Client: My target is a transcriptional regulator from Verrucomicrobiota, possibly just one domain of it: MALTRDYKETVVARIQRDPKFARLFYAGAIEMLLEGDTAGGLSRLRDLVHAEITFKELARQTGLGEKTLHRMLHRKGNPTARNLGLIVKRIGEDLGITPRVEVGAAR

My starting binder is a nanobody: EVQLVESGGGLVQAGESLRLSCAASGSLYNPHTWGWYRQPPGKQREGVAAITIDDTTKYAESVKGRFAISKANAKNTVYLQMNSLRPEDTAVYYCKVSKHGREYWGQGTQVTVSS

Predicted starting complex, target first:
Amino acid sequence: MALTRDYKETVVARIQRDPKFARLFYAGAIEMLLEGDTAGGLSRLRDLVHAEITFKELARQTGLGEKTLHRMLHRKGNPTARNLGLIVKRIGEDLGITPRVEVGAAR
Amino acid sequence: EVQLVESGGGLVQAGESLRLSCAASGSLYNPHTWGWYRQPPGKQREGVAAITIDDTTKYAESVKGRFAISKANAKNTVYLQMNSLRPEDTAVYYCKVSKHGREYWGQGTQVTVSS
């Protein structure tokens, strides 16, 4: 029963095969962070790193330790703004997209 | 646009080695799977070796123990080390890359193994 063994394996596979889902999952991670749901946003970023880069390769690209990257993206992680921005940027580059932020006017 | 460029093919004697390379360019980074395929003269294209983003490898039974696939992420390149070559390995070798359900193919490089 492969579908019930590991939810993250299922999400990772879907990110890899479905580019529309991957883009929405990425946008959702950013929205969660901006709304203050840090644990949710970091968890989605972790899944995206597993699917699109790997932690080994992200460590090579950033010069950061692999264990350090895992701690940053743990649900209780607290990456610096610099490291969070770098990780978000690397994932976006891999997906071939750049986030654009729109704000509504408060009137 | 994605481009795949194979190199390293040629004419060699049976028992010798060759190393194929395939570099991806354009906007394609961190492919989910790299693969090597070959098309022998007058036959269908067949899978040879594959490596996934997490470095898991698979080989066709006919090449196990003789061929080794590897990749260099920093160079966006996959390699196929082909040892103990046989005349049966004569084929056009193609690189394939998969990402998000899309497949990209190189134009191929000829490998000819004389007896």

Where does it sit?

Consultant: On a mostly helical, acidic patch around target E52 and D94, flanked by Q16, P19 and K56 to R60. Numbering is sequential along each chain, with no antibody scheme. Every structure and binding verdict here is a prediction from a modelled interface, not a measurement.

Client: The first trial is Y29E/I53L/K99Y. Binder Y29 in CDR1 grazes target D94, binder I53 in CDR2 rests against target E52, I53 and T54, and binder K99 in CDR3 forms a salt bridge and a backbone hydrogen bond with D94. Does binding drop?

Consultant: Yes, predicted binding drops sharply, and no reliable pose emerges. Removing a positive charge and adding a negative one beside target D94 is a plausible cause, though the mutations aren't separated.

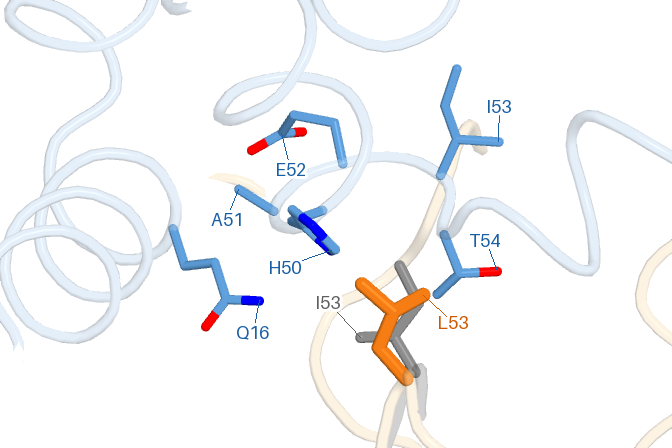
I53L overlaid on the earlier pose near target E52, I53 and T54, with the old side chain gray, the new one orange and target residues blue. Throughout, dashed lines are the polar contacts of just the one model drawn; some don't hold up in repeat predictions, and the text doesn't count them.

Client: Next is Y29R/I53R/H100N. Binder H100 in CDR3 lies against target Q16, P19, E52 and L95, hydrogen bonding to E52 and, backbone to backbone, to Q16. Does this impair binding?

Consultant: Yes, predicted binding is impaired, and the placement is uncertain. Asparagine may fill the histidine's niche poorly, or the arginines may be too long. We keep the starting design.

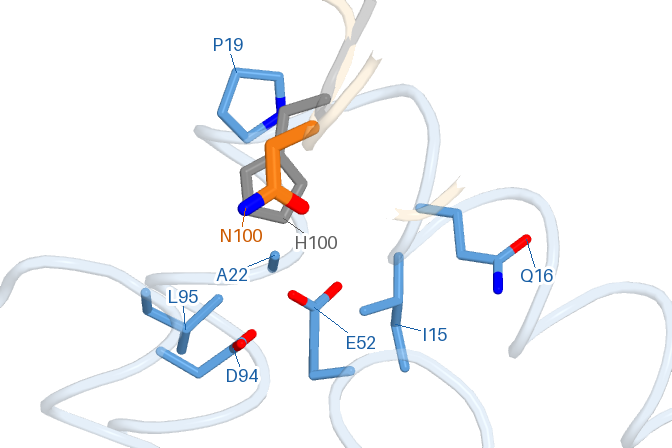
H100N overlaid on the earlier pose near target Q16, P19, E52 and L95.

Client: In CDR1, binder L28 has no lasting contact and Y29 only brushes target D94. Where does L28H/Y29F stand against the start?

Consultant: About level in predicted binding, so it isn't kept. Binder H28 leans on target E93 while F29 makes no consistent contact, apparently an even trade.

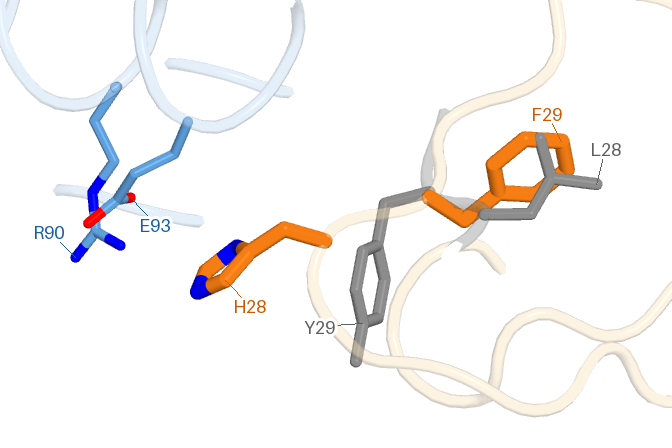
L28H/Y29F near target R90 and E93, with the old binder overlaid on the new pose.

Client: Binder N30, also in CDR1, hydrogen bonds to target D94. Rate L28H/Y29F/N30T: helps, hurts or neutral?

Consultant: It helps predicted binding and becomes the working design. Binder T30 bonds to target D94 through its own backbone, F29 settles against D94, and H28 skims R90, E93 and D94. Binder H32 and K99 gain hydrogen bonds to the backbone of target A51 and E52 respectively, and framework A74 meets target R60. Binder H100 loses its backbone pairing with target Q16 and its packing against E52.

Only N30T differs from the previous trial, so it earns the credit in this background. Branched threonine may hold the loop in a better shape.

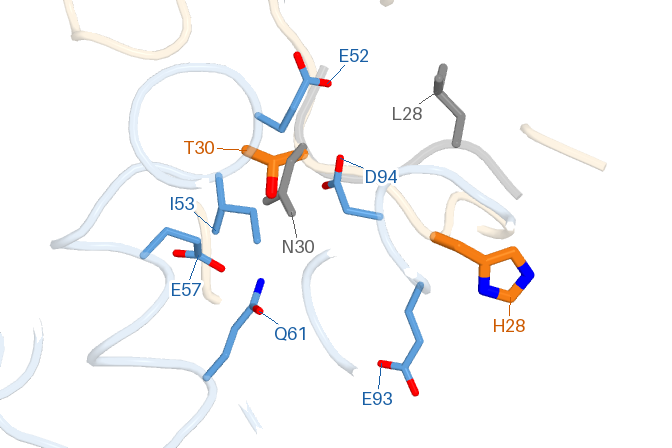
N30T and L28H with target E52, I53, E93 and D94.

Client: Binder F29 now lies against target D94, and binder I53 still covers target E52 to T54. How does F29A/I53L look?

Consultant: Poor; predicted binding deteriorates greatly. Binder A29 hardly reaches target D94, although T30 gains a hydrogen bond to it, and L53 keeps the same neighbours. Losing the ring is a likely cost, but leucine's different shape could matter too.

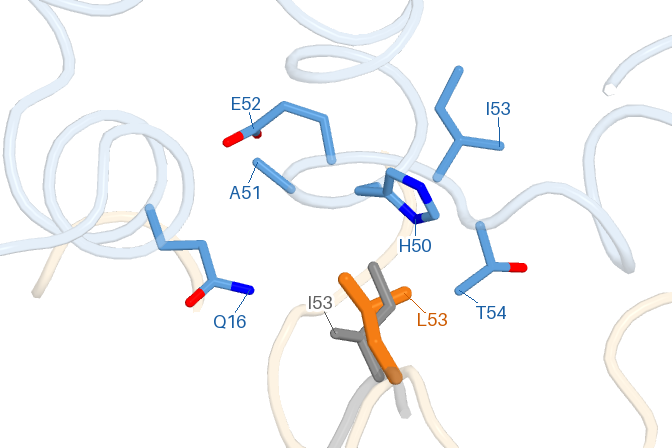
I53L beside target E52, I53 and T54.

Client: Binder T33 in CDR1 and G101 in CDR3 have no stable contacts. Does T33I/G101T improve or worsen binding?

Consultant: Neither; it looks neutral in the predictions and is set aside. Binder I33 stays off the target, and T101 grazes target P19. Binder K99 gains packing against target E52, and H100 and R102 bond to the backbone of target Q16 and D94 respectively. Framework N73 loses its hold on target E57, perhaps cancelling those gains.

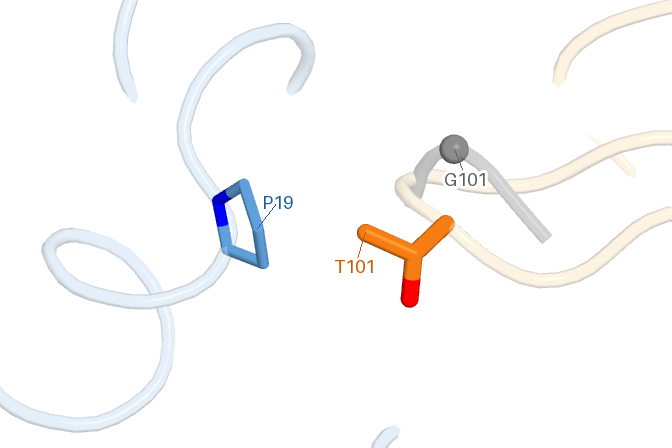
G101T near target P19, with the old binder overlaid on the new pose.

Client: Judge I53V/H100L. Binder I53 covers target E52 to T54, while H100 touches target Q16 and P19 and hydrogen bonds to E52 and the I15 backbone. Does binding drop?

Consultant: Yes, predicted binding drops steeply, with no dependable pose. Leucine cannot make the imidazole's hydrogen bonds and valine offers less surface, so either could contribute.

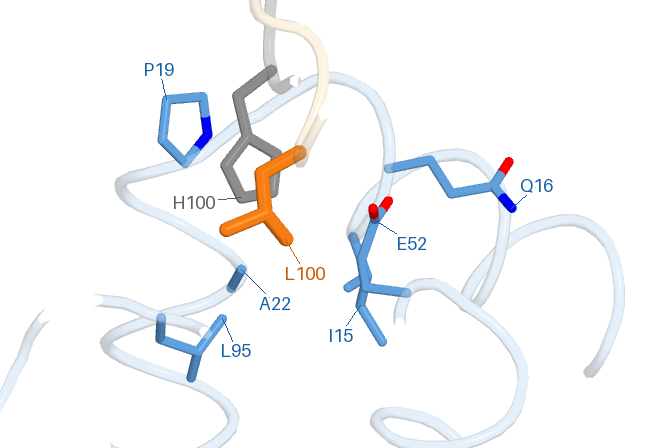
H100L among target I15, Q16, P19 and E52.

Client: Binder T30's backbone bonds to target D94. Binder K99 forms salt bridges with target E52 and D94 and bonds to the E52 backbone. Does T30N/K99N impair binding?

Consultant: Yes, predicted binding is badly impaired, and the pose is unresolved. Restoring N30 alone recreates the L28H/Y29F variant, which matches the start, so K99N probably adds much of the damage. Short, neutral asparagine cannot pair with the acids as lysine does.

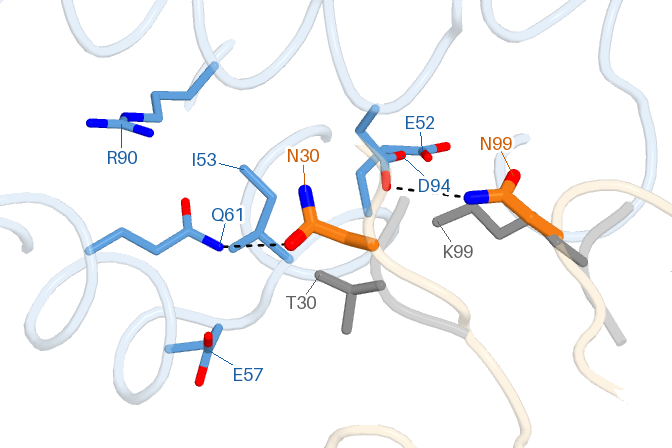
T30N/K99N with target E52, I53 and D94.

Client: Binder K58 in CDR2, like T33 and G101, has no lasting contact. Where does T33I/K58T/G101T stand against the working design?

Consultant: Level in predicted binding, and not adopted. The contacts shift just as with T33I/G101T, and binder T58 stays clear of the target, so K58T seems to matter little.

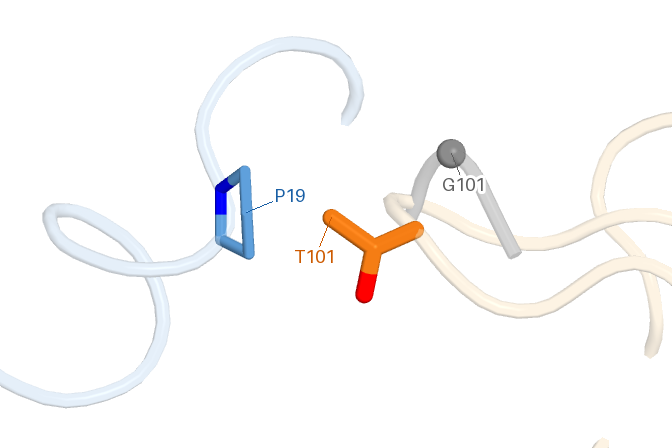
G101T beside target P19, with the old binder overlaid on the new pose.

Client: Neither binder T33 nor S98 in CDR3 steadily touches the target. Rate T33I/S98Q.

Consultant: It helps, by prediction, and becomes the working design. Neither new residue engages the target, but binder H100 regains its packing against target E52. The pair may support the loops indirectly; their own contacts don't explain the gain.

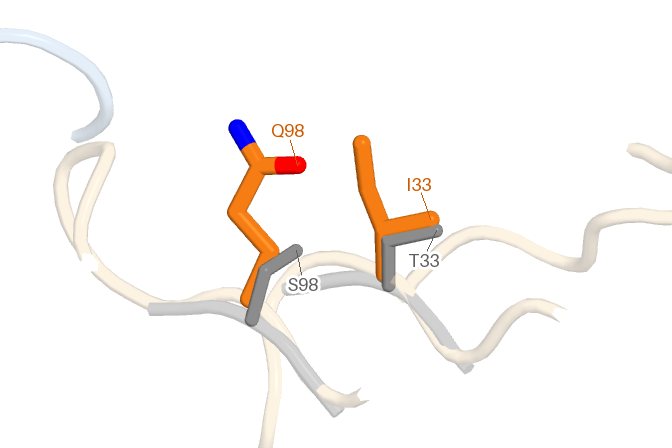
T33I/S98Q, with no target residue close enough to draw.

Client: Binder G101 now brushes target Q16, and R102 in CDR3 has no consistent partner. How does G101T/R102T look?

Consultant: Promising: predicted binding improves, and both mutations join the working design. Binder T101 only skims target R17, and T102 has no stable contact. The threonines might stiffen CDR3, but the contacts offer no clear explanation.

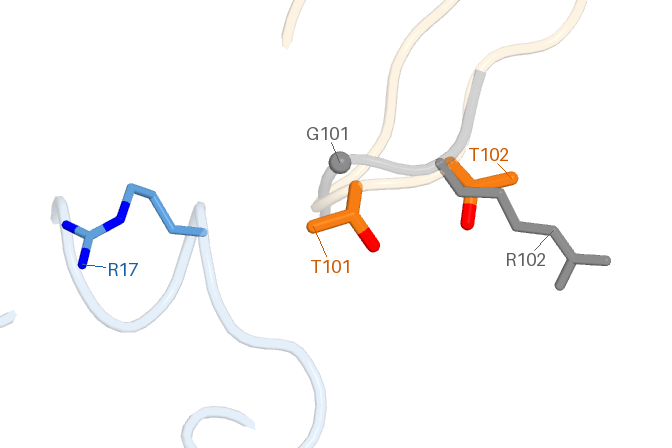
G101T/R102T near target R17.

Client: Binder F29 and T30 both engage target D94, and binder I53 rests on target E52 to T54. Does F29R/T30G/I53P improve or worsen binding?

Consultant: It worsens predicted binding greatly, leaving no trustworthy pose. The ring is gone, glycine may loosen CDR1 and proline may distort CDR2. Their shares can't be separated.

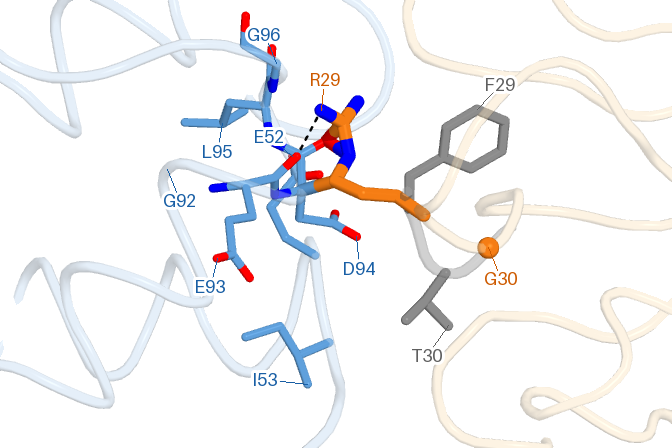
F29R/T30G with target E93, D94 and L95.

Client: Judge H28V/H32A/H100F. Binder H28 bonds to the target E93 backbone, and H32 in CDR1 to the A51 backbone. Binder H32 and H100 both touch target Q16 and bond to E52, and H100 also lies against P19 and E52. Does binding drop?

Consultant: Yes, predicted binding falls a long way, and the placement is unreliable. None of the new side chains can hydrogen bond, which probably leaves target E52 short of partners.

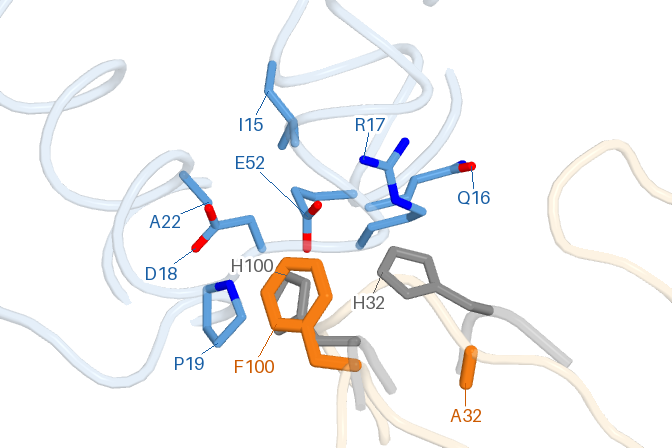
H100F and H32A overlaid on the earlier pose near target Q16, P19 and E52.

Client: H28Y/H32Y/D55G replaces the same CDR1 histidines, plus binder D55 in CDR2, which begins with a salt bridge to target K56 but now only grazes it. Does this impair binding?

Consultant: Yes, severely in the predictions, with no convincing pose. Tyrosine can hydrogen bond, but may be too long for the space beside target A51 and E52. The other mutations could contribute too.

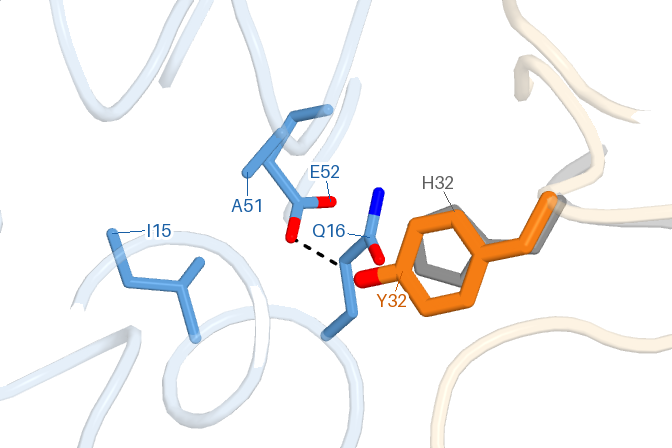
H32Y with target Q16, A51 and E52.

Client: F29G/D55S/H100K changes the binder's ring on target D94, its light touch on target K56, and its histidine between target Q16, P19 and E52. Where does it stand?

Consultant: Far behind the working design in predicted binding, without a settled pose. Lysine could pair with target E52, but lacks histidine's flat packing face, and glycine strips away the ring at binder position 29. Either loss might explain it.

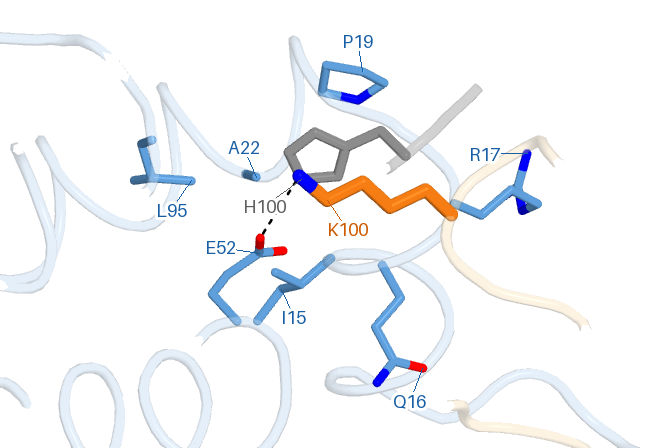
H100K among target Q16, P19 and E52.

Client: Binder F29 rests against target D94, and K99 bridges target E52 and D94. Rate F29Y/K99R.

Consultant: It hurts predicted binding greatly, and no firm pose appears. The starting design docks with Y29, so I suspect arginine's broad head fits poorly between the acids despite its charge. However, K99R is never tried alone.

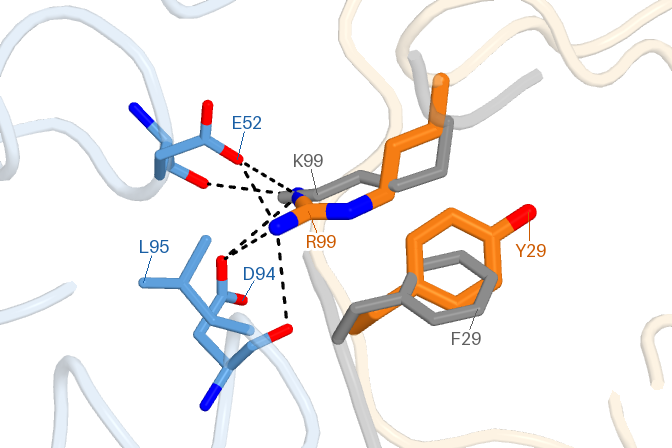
K99R/F29Y with target E52, D94 and L95.

Client: Which design is best overall?

Consultant: The one carrying L28H/Y29F/N30T/T33I/S98Q/G101T/R102T. Its predicted binding is far better than the start's, with a confidently modelled interface.

Its sequence is: EVQLVESGGGLVQAGESLRLSCAASGSHFTPHIWGWYRQPPGKQREGVAAITIDDTTKYAESVKGRFAISKANAKNTVYLQMNSLRPEDTAVYYCKVQKHTTEYWGQGTQVTVSS

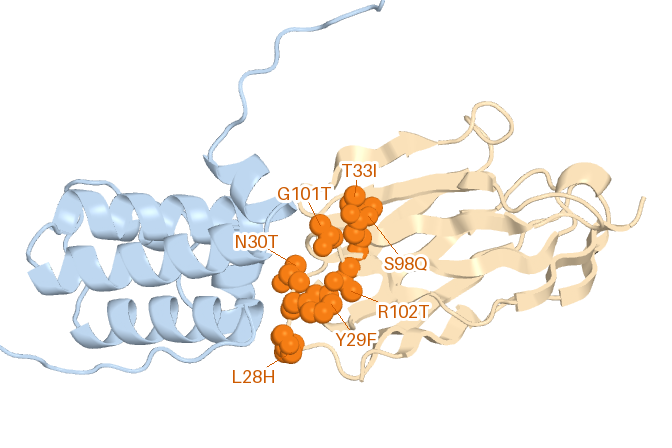
The final complex, with the target pale blue, the binder pale orange and side chains that differ from the start as orange spheres.

Client: What does this target want from a binder?

Consultant: The predictions favor well-fitted partners for target E52 and D94: lysine at binder position 99 bridging both, and histidines at 32 and 100 bonding to E52 while resting against Q16. In the binder's CDR1, they favor threonine at 30 and phenylalanine at 29 against target D94, with histidine at 28 reaching the E93 backbone. Binder I53 supplies a branched, nonpolar surface against target E52 to T54, and framework N73 and A74 meet target E57 and R60.

The predictions argue against replacing binder H32, I53, K99 or H100, even conservatively, or removing the ring at 29, though all that evidence comes from combined mutations. The room for change lies at the edges, at binder positions 33, 58, 98, 101 and 102, where the combinations tried preserve or improve predicted binding.